# Reshaping a minibinder for a Fis family regulator

The target is a bacterial Fis family transcriptional regulator, or possibly one domain of it. Its binding site is a largely helical, nonpolar surface with exposed backbone groups and charged edges.

Target sequence: MSERHLPPHEVVRAWRQRQLPHPSPPALLDLFERGFQALWRRGRSALGEVTLVVILERVLQRVVQAHPHLSALAVTSEGLRFEGLHPVVAELDPERLEESLVVLVEEWLRVLGALTGEVLSAALREELLAVERPAVEGTRHPR

Starting binder sequence: SRLEREARRALERALEEISEIGRRLNREAAELLERAKNGKQRERAKDRAFRRIESAQEVFRRLSRELDEAERRIERRARRQ

Structures and outcomes alike are computed, and none is confirmed by experiment.

The 81-residue binder lays two helices across the site. On helix 1, I18 touches target V119, and N26 hydrogen-bonds to the backbone of target V50 and T51. On helix 2, A49, F50 and I53 cover a patch formed by target V54, I55 and L115, while K46 and D47 form salt bridges with target E57 and R58.

Target residues are always labelled as such; all others belong to the binder. Each variant is built on the baseline, the best design so far, and its changes are dropped unless it becomes the new baseline.

## F60->M + R61->K

Applied to the starting design, F60->M + R61->K is predicted to disfavor binding. On helix 2, methionine keeps the ring's contact with target T116, while lysine, like arginine, only grazes target G117. Q57 even gains packing against target A114, so the contacts do not explain the decline.

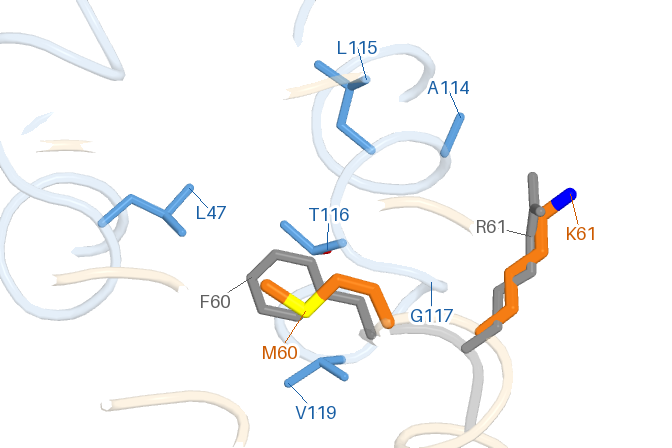
F60->M + R61->K near target T116 and G117, with old side chains gray, new ones orange and target residues blue. Throughout, dashed lines are the polar contacts of just the one model drawn; a bond that most other predictions lack is treated as absent in the text.

## I18->V + S19->T

Predicted affinity improves after I18->V + S19->T. On helix 1, valine meets target T116 as well as V119, and threonine, a methyl group larger than serine, gains a contact with target A46. L15 reaches target V119 and L120, although A30 and F50 lose some packing. Together the changes may seat this helix better, and the variant becomes the baseline.

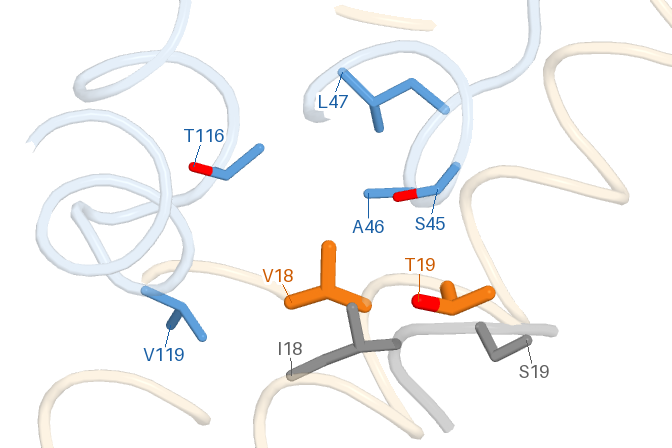
I18->V + S19->T beside target A46, T116 and V119.

## L15->M + F50->L + I53->K

The L15->M + F50->L + I53->K variant is predicted to bind far worse. All three original residues lie against nonpolar target side chains, and no reliable placement emerges for the altered binder. Burying lysine's charge against target I55 and L115 is a plausible cause, though the other changes may contribute.

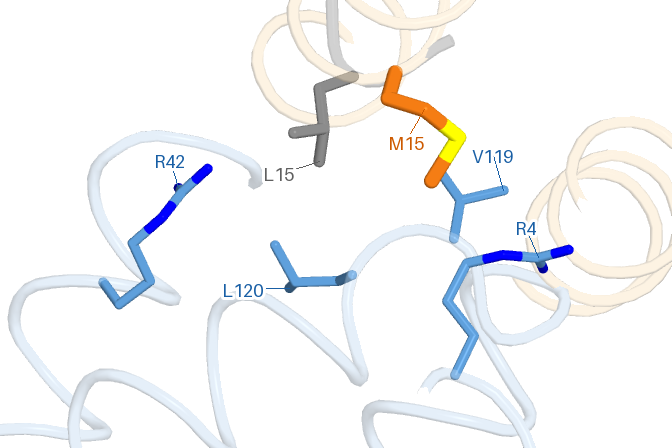
L15->M near target V119 and L120, with the variant overlaid on the earlier design's pose.

## A14->L + F60->Y

In a word, the prediction for A14->L + F60->Y is neutral. A14 only skims target V119, and leucine finds no lasting partner. Tyrosine keeps target T116 and trades target L115 for V119. Gains at A30, F50 and L67 may offset packing lost at L15 and T19.

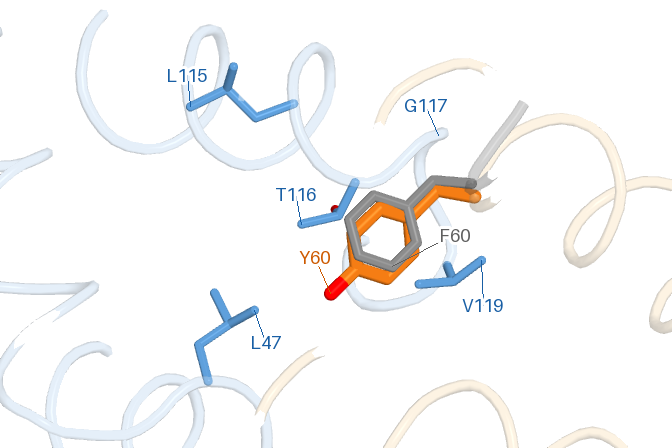
F60->Y among target L115, T116 and V119.

## T19->F + N26->H + F60->G

Given T19->F + N26->H + F60->G, the binder is expected to bind far worse. F19 still meets target A46, but histidine retains only part of asparagine's hydrogen bonding to target V50 and T51. Glycine removes the ring covering target L115 and T116. Damage at two separate parts of the site could explain the large drop.

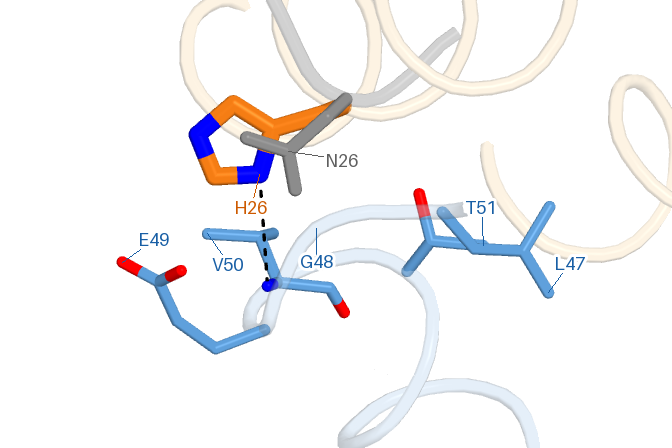
N26->H beside target G48, E49, V50 and T51.

## A49->S + Q57->Y

On this baseline, A49->S + Q57->Y disfavors predicted binding. Serine still touches target V54, but brings a hydroxyl to a nonpolar contact. Tyrosine rests on target A114, giving up glutamine's hydrogen bond to that backbone and its packing against target L115. The added polarity or the bulky ring may fit poorly.

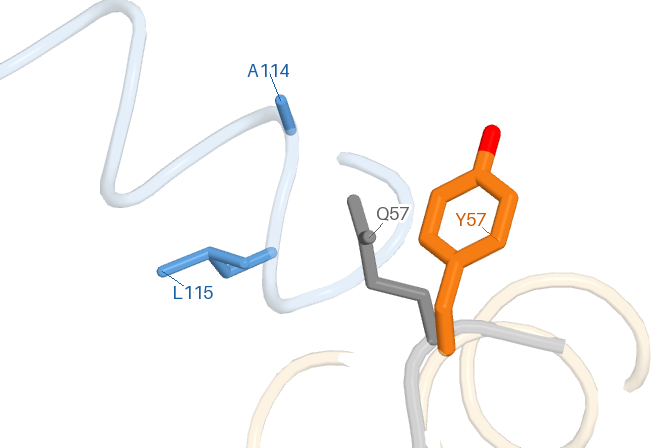
Q57->Y beside target A114 and L115.

## L33->Q + Q57->R

Computed affinity falls after L33->Q + Q57->R. Position 33 stays at the fringe, near target V50. Arginine keeps the contact with target L115 but loses the hydrogen bond to target A114. A long, charged side chain may be awkward here, though its effect cannot be separated from the loss of leucine.

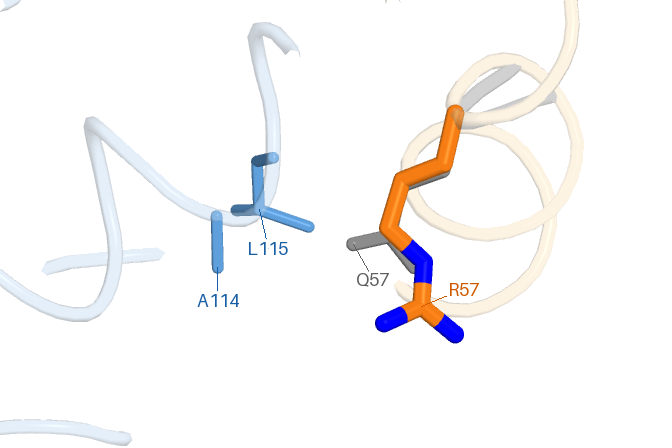
Q57->R next to target A114 and L115.

## G22->Y + I53->L

For G22->Y + I53->L, the modelled interface binds far worse. G22 lies close to target A46, L47 and T51, and tyrosine there presses on target L47. Leucine, branched differently from isoleucine, loses target L115. The backbone of N26 also loses its hydrogen bond to target T51, suggesting that the new ring may push helix 1 away.

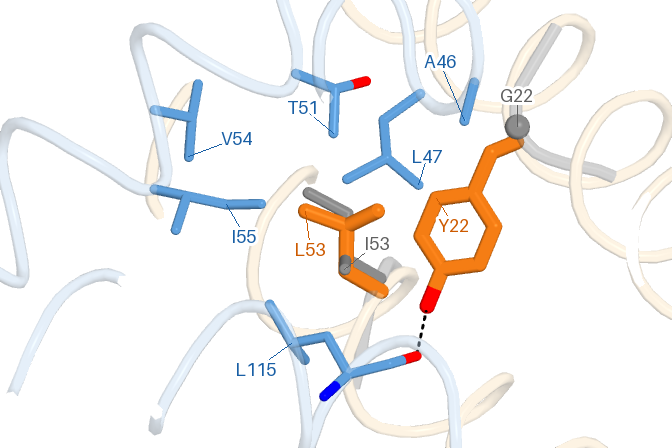
G22->Y + I53->L with target L47, T51, I55 and L115.

## T19->I + N26->D

The computed verdict on T19->I + N26->D is worse. Isoleucine preserves the contact with target A46, and aspartate keeps the hydrogen bonds to target V50 and T51, so local contacts offer little explanation. L15 does lose target V119 and L120, and partly burying a charge at position 26 may carry a cost.

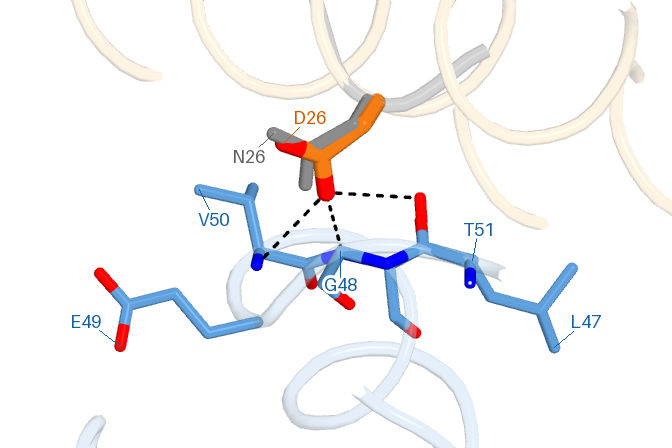
N26->D beside target G48, V50 and T51.

## G22->A + R23->K + I53->K

With G22->A + R23->K + I53->K, the binder is expected to bind far worse. Its position on the target becomes uncertain, so new contacts cannot be read. G22 and R23 only brush the target in the baseline, whereas I53 nestles against target T51, I55 and L115. Lysine at that nonpolar position is again a suspect, though again not isolated.

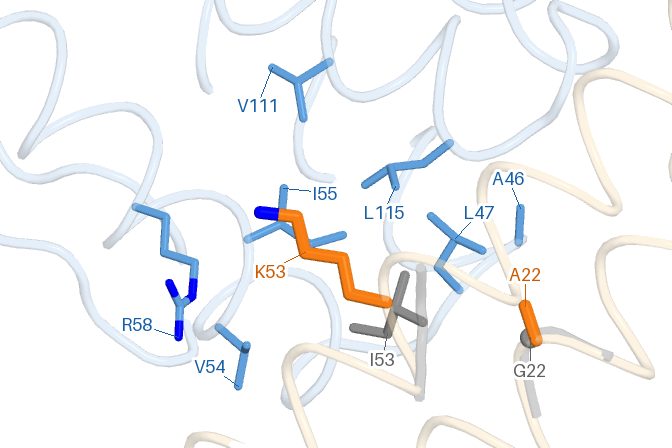
G22->A + I53->K near target L47, I55 and L115, with the variant superimposed on the earlier design's pose.

## F50->W + F60->M

Applied to the baseline, F50->W + F60->M favors predicted binding. Tryptophan keeps target V54, I55 and R58, and its broader ring also reaches target L115, while I53 gains target V54. Methionine preserves the contacts with target L115 and T116. Fuller coverage of the nonpolar patch is a likely explanation, and both changes enter the baseline.

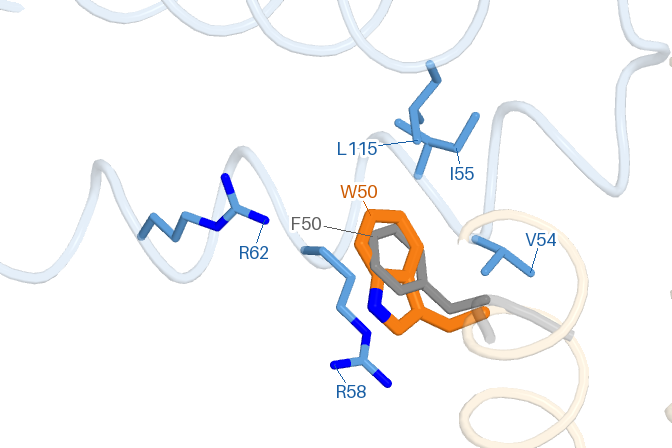
F50->W against target V54, I55, R58 and L115.

## N38->G + R52->L + R61->K

Predicted affinity after N38->G + R52->L + R61->K is essentially unchanged. Position 38 in the loop and position 52 on helix 2 have no stable target partner before or after. Lysine gives up only a glancing contact with target G117, so the interface has little to lose.

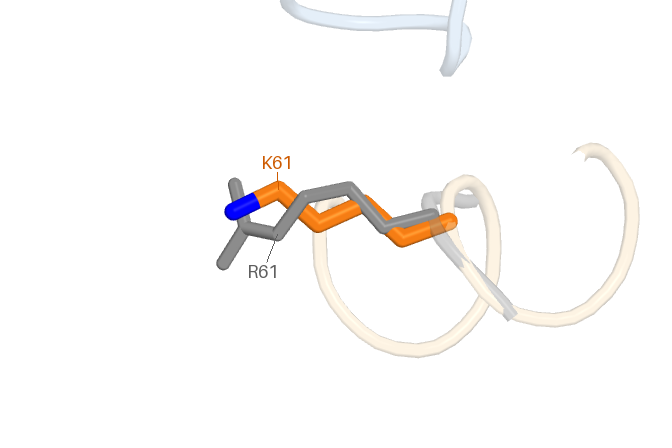
R61->K, with no target residue near enough to draw.

## G22->I + N26->E

The G22->I + N26->E variant is computed to bind far worse. Isoleucine adds bulk against target L47. The longer glutamate retains side-chain hydrogen bonds, but the bond from its own backbone to target T51 disappears. L15, V18 and T19 all lose packing, consistent with helix 1 being displaced.

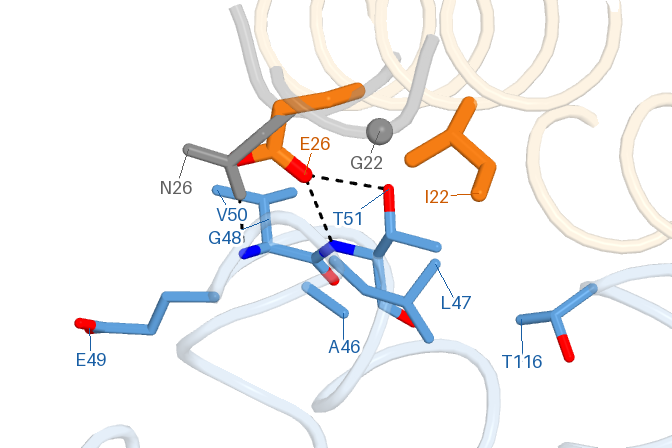
G22->I + N26->E near target L47, V50 and T51.

## D47->Y + L67->E

Summed up in a word, the prediction for D47->Y + L67->E is worse. Tyrosine cannot maintain aspartate's salt bridge with target R58. Farther along helix 2, glutamate replaces leucine's packing against target R4 with a salt bridge. The new ion pair apparently does not repay what is lost.

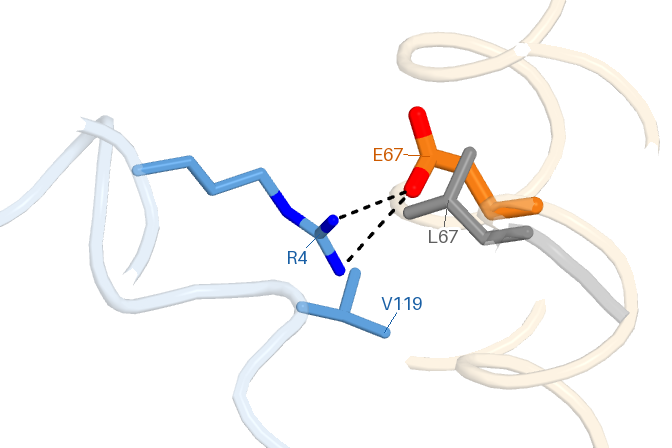
L67->E near target R4 and V119.

## L3->A + R76->E

If given L3->A + R76->E, the binder is expected to bind about as well as before. These positions lie near the two ends of its chain and hold no target contact in either form, which probably explains the tolerance.

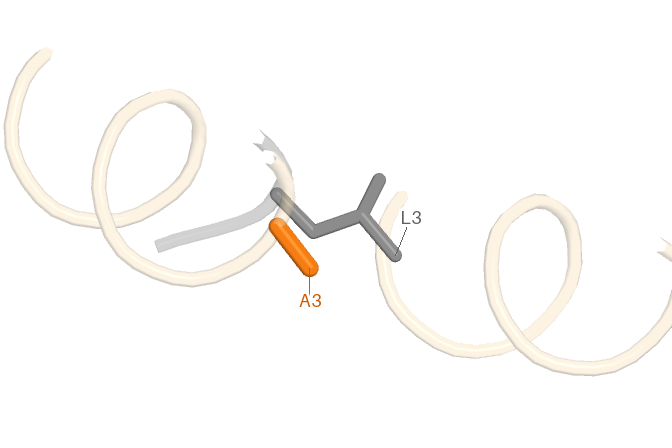
L3->A, with no target residue within drawing range.

## Q57->A + R61->K + S64->G

Introduced together, Q57->A + R61->K + S64->G favors modelled binding. Alanine still touches target L115, and lysine now settles against target G117, although Q57 and S64 take with them their hydrogen bonds to the backbone of target A114 and G117. On helix 1, A14, L25 and A30 gain packing. Smaller side chains may let the whole binder sit closer, and all three changes join the baseline.

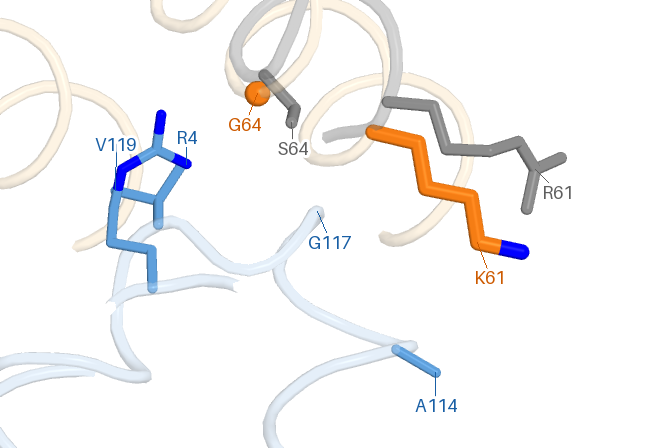
R61->K + S64->G near target R4, G117 and V119.

## V18->A + A49->K

Expected affinity drops sharply after V18->A + A49->K. Alanine scarcely reaches target V119, where valine makes firm contact. Lysine puts a long, charged chain against target T51 and V54, and both A30 and K61 lose packing. One position may be underfilled and the other crowded.

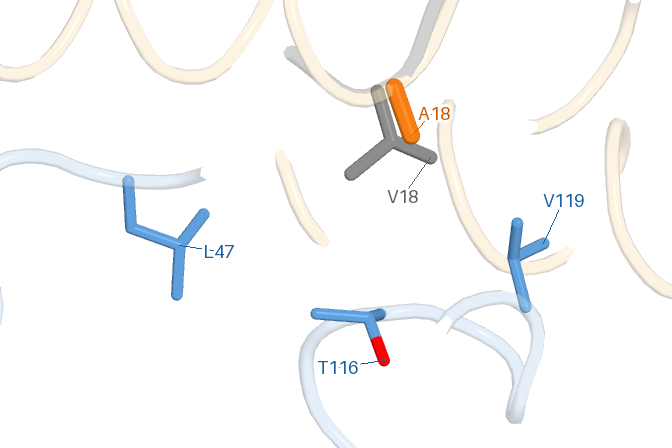
V18->A near target L47, T116 and V119.

## A29->E + I53->F

For A29->E + I53->F, the interface is predicted to bind far worse. Glutamate, replacing a marginal alanine, gains hydrogen bonds to target T51, while phenylalanine loses target V54. L25 and A30 lose packing, and N26 loses a hydrogen bond to target E49. The larger side chains seem to disturb the fit more than the new bonds can repay.

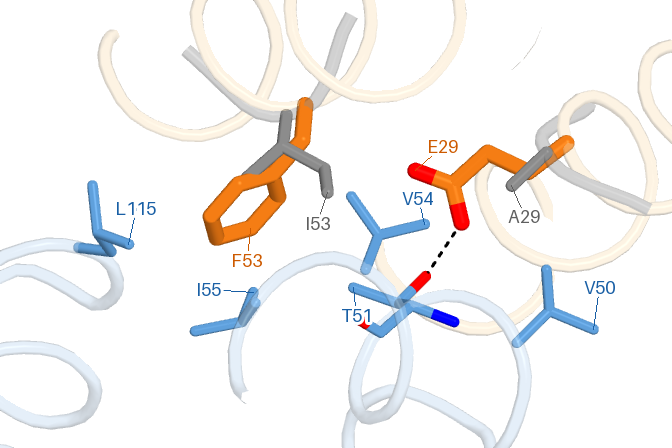
A29->E + I53->F among target T51, V54, I55 and L115.

## V18->L + M60->F

The computed verdict on V18->L + M60->F is neutral. Leucine keeps target V119 and adds target T116, while phenylalanine extends from target T116 to L47 and L115. A14 loses target V119 and N26 its bond to target E49, perhaps cancelling these gains. The baseline stands.

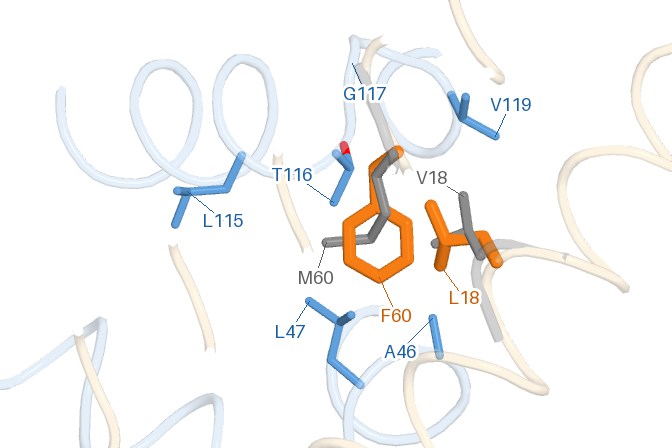
V18->L + M60->F with target L47, L115, T116 and V119.

## The resulting design

The best design carries I18->V + S19->T + F50->W + Q57->A + F60->M + R61->K + S64->G. It is predicted to bind far better than the start, through a confidently modelled interface.

Final binder sequence: SRLEREARRALERALEEVTEIGRRLNREAAELLERAKNGKQRERAKDRAWRRIESAAEVMKRLGRELDEAERRIERRARRQ

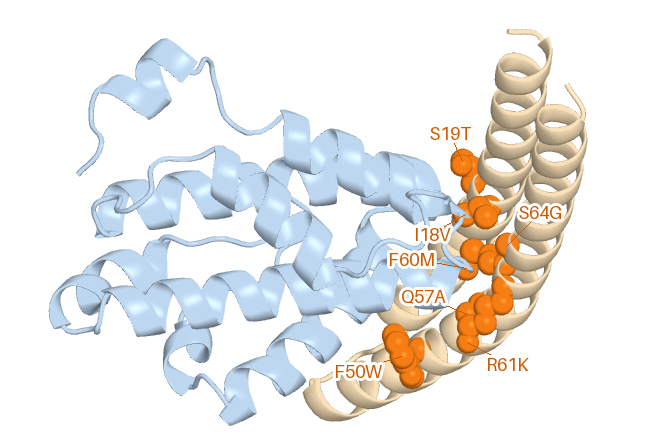
The final complex, with the target pale blue, the binder pale orange and side chains that differ from the start as orange spheres.

## What this target wants from a binder

The predictions favor a closely fitted nonpolar center, with A49, W50 and I53 covering target V54, I55 and L115. Since changes come in groups, preferences at single positions are inferences. Position 50 suits a broad aromatic ring, position 49 a small nonpolar side chain, and position 53 isoleucine: every variant with lysine, leucine or phenylalanine there fares far worse.

On helix 1, the predictions favor glycine at 22 and asparagine at 26, which hydrogen-bonds to the backbone of target E49, V50 and T51. Valine or leucine at 18 covers target V119, and threonine at 19 meets target A46. On helix 2, methionine or an aromatic residue at 60 covers target T116, flanked by small residues at 57 and 64 and accompanied by K61. Complementary charges line the edges: K46 faces target E57, D47 faces target R58, and D68 and E71 face target R4.

The predictions argue against bulk at 22, replacing N26, charge in the nonpolar center, and stripping the side chains at 18 or 60. They favor a close fit of both helices over extra hydrogen bonds that disturb it.